# Fitting a minibinder to holo-[acyl-carrier-protein] synthase

How can a small protein cover a surface where charged and oily side chains lie side by side? The largely helical site on bacterial holo-[acyl-carrier-protein] synthase poses this problem: burying hydrocarbon can pay, but burying a charge without a partner is costly. All structures and binding effects here come from computation, not laboratory measurement.

Target sequence: MIKGIGVDLVEVERFRRGHDEGGLEFTEEVFTPAEVKYCRSQARYWEHFAARFAAKEAAFKALGAGLAQGLRWRMVEVVRDESGAVSLLFSGKATELVRSLRITKIHLTLTHNRHSAAAVVVLEGRD

Starting binder, 63 residues: MIREGDIIEVRFAGETYTLTVEEVVYDEDDNEPRIYAFSEDEDGDEFVLTRRINRKKYIVFSH

Structure prediction before any mutation:
């Protein structure tokens, strides 16, 4: 059964301007080292950061929980396999919540262009 | 120090926002505990301000 659905939309230039001033501290708070390495290796790397931020926010919405409940952005990592397919890796309290909700499948899709980044997360699990 | 019910001004993305602080949460579960202030502007857009307990400066998040 579907346990949750989340979507998030991020305006790339606003995201860049609002968070560029935070520098390394913002980046380290939100993204794992692997995410930073991948995003910075891409042209228009703020699109890739924005897409990953959207994915984390969409995951929070799908879980029905967020920072106030002890989740952190880095507990939801966007990972790529060898084919370039993306998925989510949960850790810490996010993993505990996934287990308590009996979530068994986590679906992610994301897209971006120079203006916007979006992500959809669908959580499936047992009754 | 930011408190629930405060009205504060922040800069984000080159603009100034007037926020009402709706909730303040202290995260004590880490080796680096943090304060989170969950806030909204007049249009209902959500902002989160956070700092580590041992730091003075807040980082502002919005999407």
């Amino acid at each position: 059964m579907i346990k949750g659905i989340g979507v998030d939309l991020v305006e790339v230039e606003r995201f860049r301007r609002g968070h560029d001033e935070g520098g390394l501290e913002f980046t380290e708070e939100v993204f794992t080292p692997a995410e930073v390495k991948y995003c910075r290796s891409q042209a228009r790397y703020w699109e890739h950061f924005a897409a990953r931020f959207a994915a984390k926010e969409a995951a929070f919405k799908a879980l029905g929980a967020g920072l106030a409940q002890g989740l952190r952005w880095r507990m939801v990592e966007v990972v790529r396999d060898e084919s370039g397919a993306v998925s989510l890796l949960f850790s810490g309290k996010a993993t505990e919540l996934v287990r308590s909700l009996r979530i068994t499948k986590i679906h992610l899709t994301l897209t971006h262009n120079r203006h916007s980044a979006a992500a959809v997360v669908v959580l499936e699990g047992r009754d | 120090m930011i408190r629930e019910g405060d009205i504060i001004e922040v800069r984000f993305a080159g603009e100034t926002y007037t926020l009402t602080v709706e909730e303040v949460v202290y995260d004590e579960d880490d080796n680096e505990p943090r304060i989170y202030a969950f806030s909204e502007d007049e249009d209902g857009d959500e902002f989160v301000l956070t700092r580590r307990i041992n730091r003075k400066k807040y980082i502002v998040f919005s999407h």

In the starting model, binder F61 nestles among target H19, F26, E29, V30 and W73. Binder F12 lies against target R14, G18 and H19, and binder F38 covers target L67 and A68. Each step makes substitutions in the parent sequence, the best binder so far, and is compared with it.

## V60F

Does V60F weaken or strengthen the predicted grip on the target? Neither; it is essentially unchanged. On the binder's fifth strand, valine only grazes target G18 and H19, and phenylalanine only grazes H19, so the ring apparently finds little to bury. The parent sequence stays.

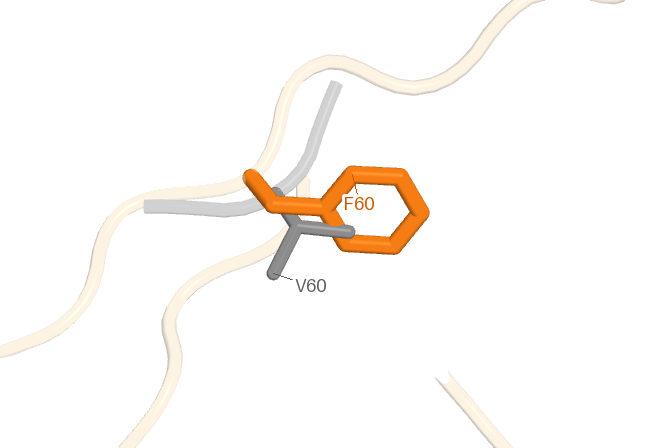
V60F, with the old side chain gray and the new one orange; target residues, blue in these close-ups, are too distant to appear. Each close-up shows one of several predicted models, with close polar atoms joined by dashes; the text counts only contacts that most of the models share.

## D29L/V60F

Does D29L/V60F compromise predicted binding? No, it is a large improvement. On the second strand, binder D29 has no steady partner, whereas leucine rests against target R74, probably using the hydrocarbon part of the arginine. Binder D30 gains a salt bridge to R74, and binder V48 reaches target L67, although binder Y36 loses its hydrogen bond to target R72. Since V60F alone changes little, D29L likely drives the gain. Both enter the parent sequence.

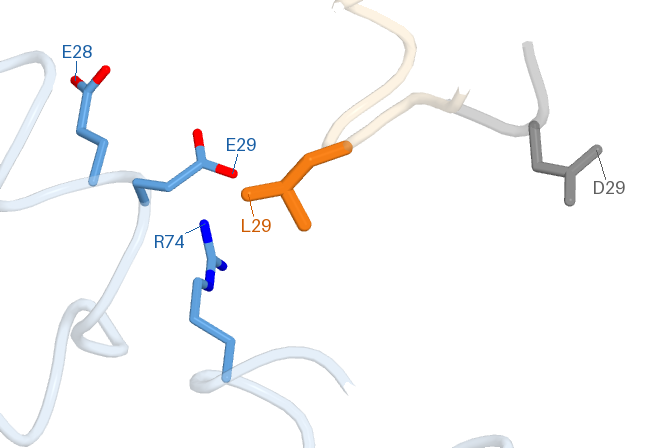
D29L near target E28, E29 and R74, with the old binder overlaid on the new pose.

## L29A/V48Y

If the budget covers only predicted improvements, does L29A/V48Y qualify? It doesn't; expected binding falls sharply, and the model cannot place the binder reliably. Alanine shortens the side chain resting on target R74, while tyrosine may crowd target L67, which valine contacts from the fourth strand. Either could be responsible.

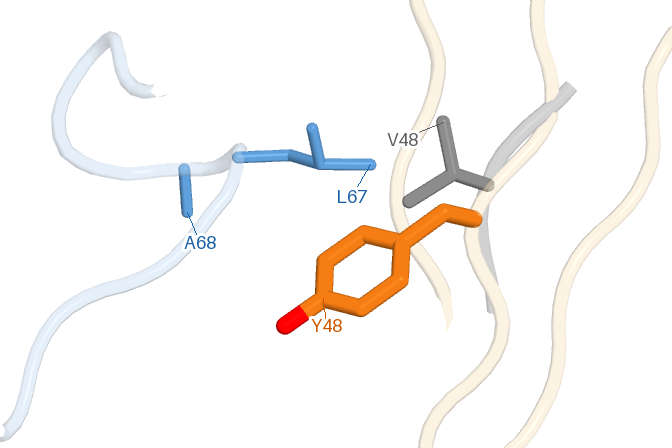
V48Y near target L67 and A68, overlaid on the earlier pose.

## D30E/Y36W

Is D30E/Y36W good or bad for predicted binding? Very bad, with no dependable pose. Glutamate keeps the charge of the binder's loop residue D30 but may overshoot target R74. On the third strand, tryptophan adds bulk beside target R72 and removes the hydroxyl that bonds to target E29. Their effects cannot be separated.

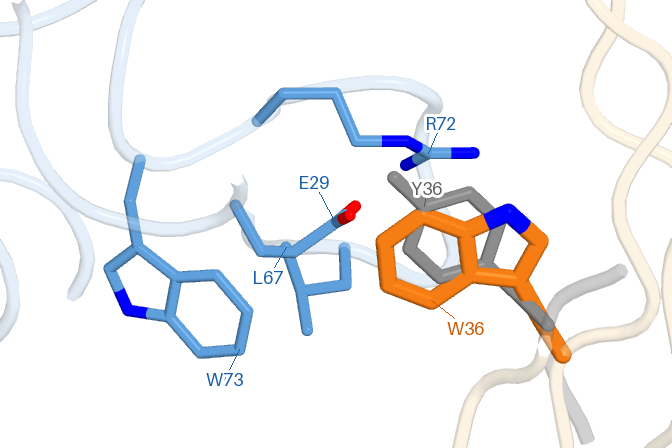
Y36W with target E29, L67, R72 and W73.

## R52E/I59E

Does R52E/I59E loosen or tighten the modelled grip? It loosens it greatly, leaving the pose uncertain. In the parent sequence, R52 lies along target E25 and pairs with E28, while I59 touches target E25 and F26. Two new negative charges facing this acidic helix plausibly cause repulsion, though neither is tested alone.

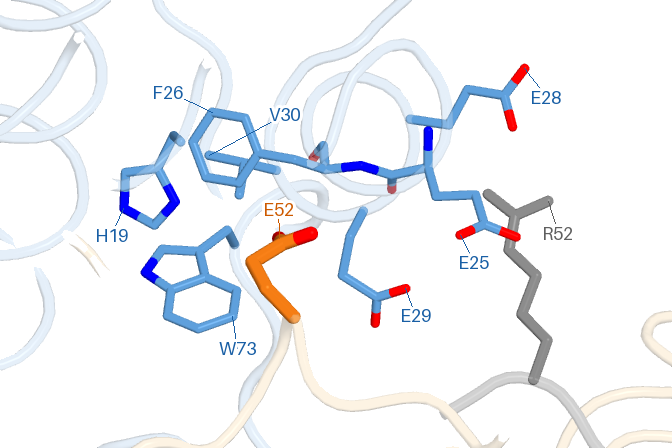
R52E overlaid on the earlier pose, with target H19, E25, F26, E28, E29, V30 and W73.

## E9R

Does E9R compromise expected binding? No, it improves it, and R9 joins the parent sequence. Neither side chain at this first-strand position touches the target steadily, so direct contacts do not explain the gain. Elsewhere, binder V48 reaches target W73 and binder S62 gains a backbone hydrogen bond with target H19, while some packing on target F26 and E29 disappears. A less negative binder may suit this glutamate-rich site.

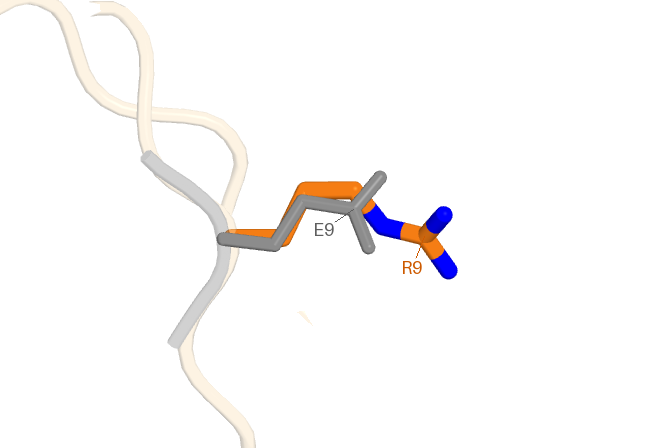
E9R, with no target residue near enough to draw.

## T50I/F61Y

Would T50I/F61Y earn a place in a budget for predicted improvements? It wouldn't; computed binding goes down. On the fourth strand, threonine skims target E29, whereas isoleucine presses on E29 and W73. Binder Y61 keeps target W73 but trades H19, F26, E29 and V30 for F53, L67 and a hydrogen bond to E57. The hydroxyl may draw the ring out of its seat, but the pair leaves the cause unresolved.

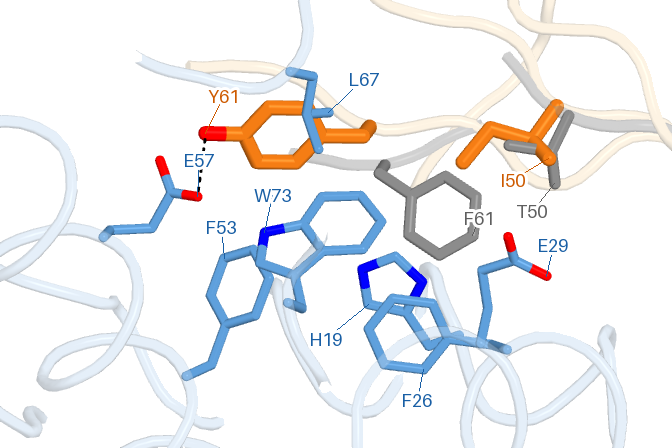
F61Y and T50I with target H19, F26, E29, F53, E57, L67 and W73.

## F12Y/K57P

Good or bad for modelled binding: F12Y/K57P? Very bad; no convincing complex emerges. Tyrosine adds a hydroxyl to the first-strand ring lying against target R14, G18 and H19. Proline constrains a binder loop and removes the lysine that hydrogen-bonds to the backbone of target E21. Either might contribute.

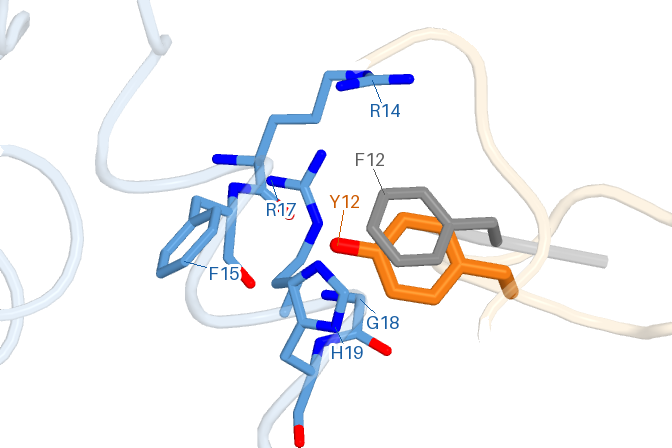
F12Y overlaid on the earlier pose, with target R14, F15, R17, G18 and H19.

## F12Y

Does F12Y alone weaken or strengthen the predicted grip? It weakens it. The ring keeps its neighbors and adds a hydrogen bond to target H19, but binder S62 loses its backbone bond with H19, and binder V48 leaves target W73. Accommodating the hydroxyl seems to cost more than it returns. The decline is milder than with F12Y/K57P, suggesting that proline adds harm there.

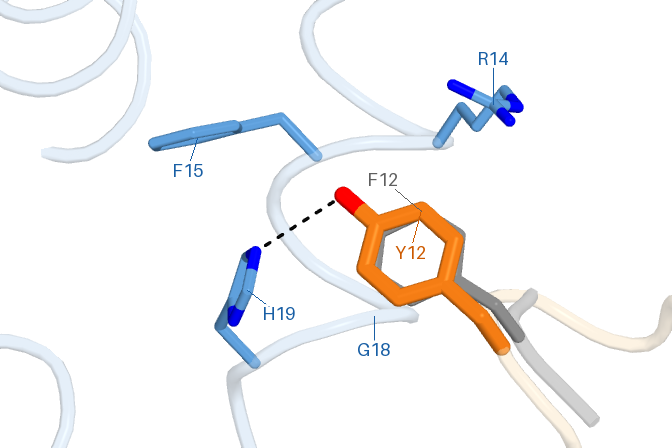
F12Y with target R14, F15, G18 and H19.

## S62I

Does S62I compromise computed binding? Yes, severely, and the binder's placement becomes unreliable. Near the binder's C-terminus, serine hydrogen-bonds to target R14 and makes a backbone bond with H19. Isoleucine has no hydroxyl, and its branched bulk may keep the backbone from settling into place.

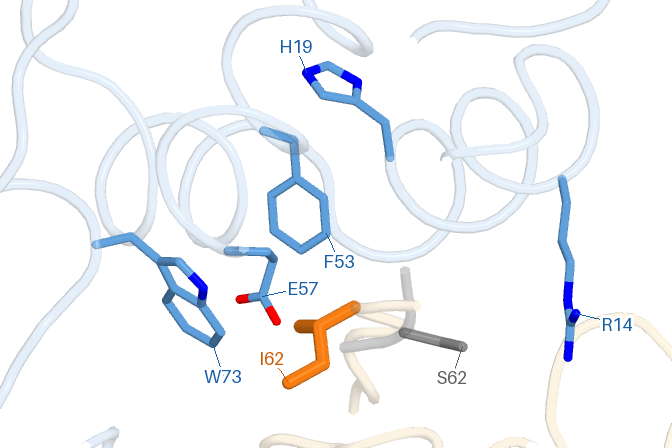
S62I with target R14, H19, F53, E57 and W73.

## F38V

With funds only for predicted gains, does F38V qualify? It doesn't; expected binding drops steeply. From the third strand, phenylalanine spans target L67 and A68, while valine reaches only A68. Nonpolar character alone appears insufficient: this loop seems to need a side chain large enough to cover the leucine.

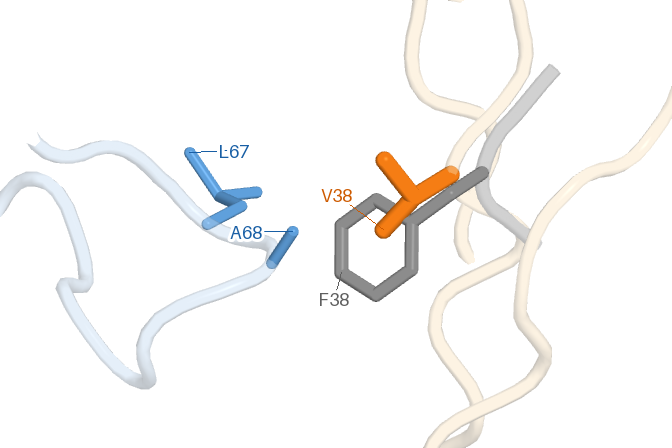
F38V with target L67 and A68.

## T50I

Is T50I alone good or bad for predicted binding? Bad. Isoleucine again makes the contacts with target E29 and W73 that threonine lacks, but binder Y36 and F61 lose packing on E29, and binder V48 loses W73. The newcomer seems to displace useful neighbors. This could account for the decline with T50I/F61Y, leaving the effect of F61Y itself unknown.

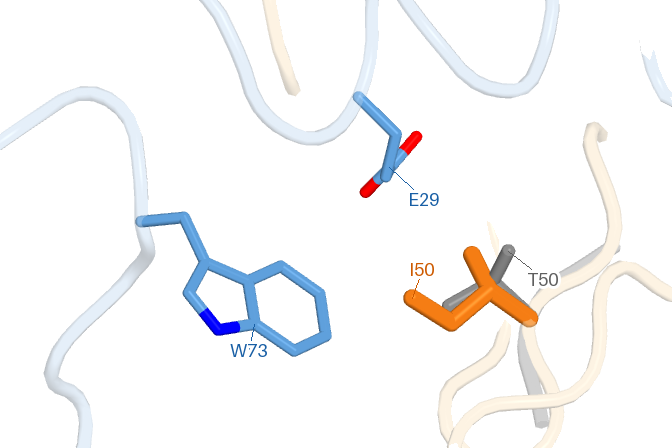
T50I with target E29 and W73.

## F38M/F61L

Does F38M/F61L weaken or strengthen the expected grip? It weakens it greatly, and no trustworthy pose remains. Both substitutions stay hydrophobic but remove a ring, one over target L67 and A68, the other beside target H19, F26, V30 and W73. Flat, broad side chains may fit better, though the loss cannot be assigned to either position.

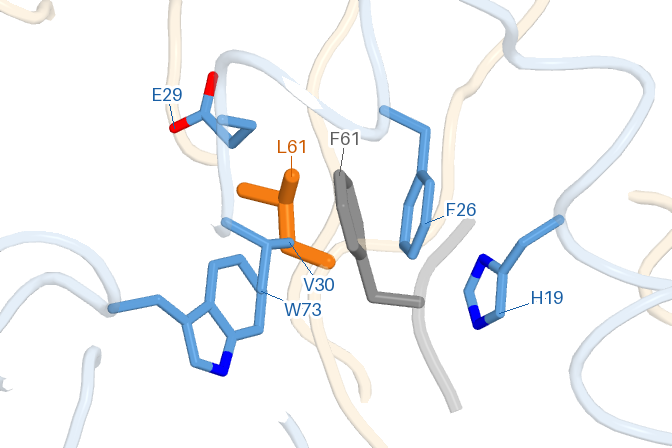
F61L overlaid on the earlier pose, with target H19, F26, E29, V30 and W73.

## L29D/R34Y

Does L29D/R34Y compromise modelled binding? Yes, heavily, with no reliable docking. L29D undoes the leucine against target R74, and R34Y removes the third-strand charge that pairs with target E29. Both plausibly hurt, but their shares are unknown.

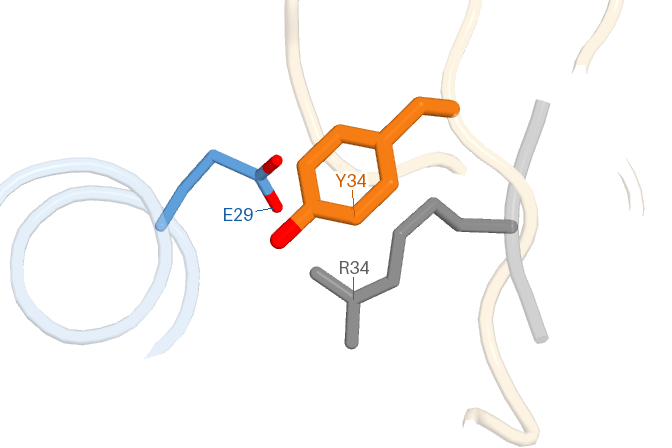
R34Y overlaid on the earlier pose, beside target E29.

## F12Y/V25A

Does F12Y/V25A merit a budget reserved for predicted gains? It doesn't; computed binding falls a long way. Binder Y12 keeps target R14 and G18 but loses H19, as does the backbone bond from binder S62. On the second strand, valine brushes target R72 and alanine has no steady contact. The drop exceeds that of F12Y alone, so V25 may support the binder's own structure; its faint target contact explains little.

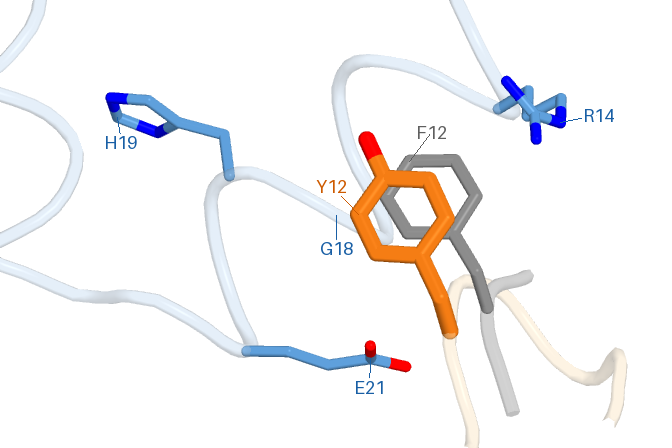
F12Y with target R14, G18, H19 and E21.

## R52I

Good or bad for expected binding: R52I? Very bad, with the pose left in doubt. From the fourth strand, arginine supplies both packing on target E25 and a salt bridge to E28. Isoleucine is shorter and uncharged. Together with R52E/I59E, this suggests that the position needs a long, positive side chain.

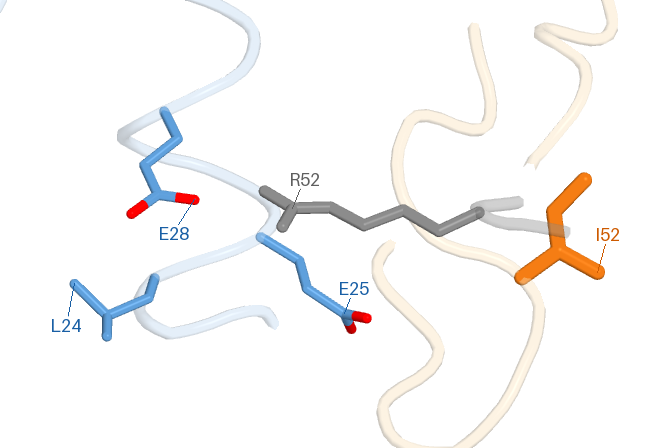
R52I overlaid on the earlier pose, with target L24, E25 and E28.

## What this target wants from a binder

The best design carries E9R/D29L/V60F. It has a confidently modelled interface and is predicted to bind far better than the start.

Final binder: MIREGDIIRVRFAGETYTLTVEEVVYDELDNEPRIYAFSEDEDGDEFVLTRRINRKKYIFFSH

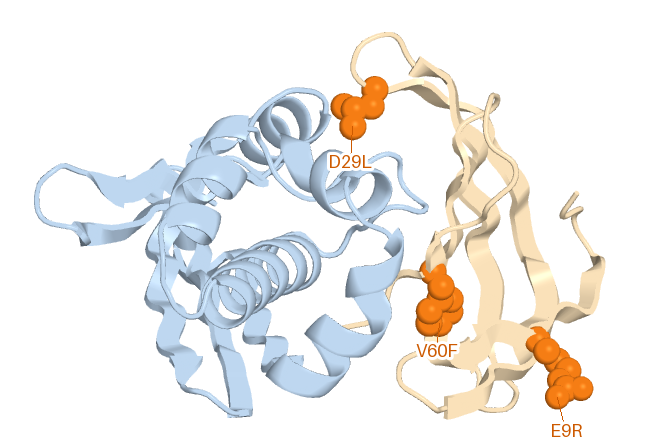
The final complex, with the target pale blue, the binder pale orange and the substituted side chains as orange spheres.

The predictions favor phenylalanine at binder position 12, against target R14, G18 and H19, and at 38, across target L67 and A68. Binder F61 fills the hollow around target F26, V30 and W73, though it is never changed alone. Leucine at binder position 29 suits target R74, and small, polar S62 suits target R14 and H19.

Around this packing, the models favor complementary charges. Binder R34, R52 and R55 pair with target E29, E28 and E25 respectively, and binder D27 and D30 with target R72 and R74. Of these, only R52 is tested singly. Binder R9 appears to help indirectly, while F60 looks optional.

The predictions argue against adding a hydroxyl at binder position 12, shrinking 38, putting isoleucine at 50, 52 or 62, or facing the acidic helix with more acid. A new contact can displace existing ones, so each substitution is best judged by what happens across the whole interface.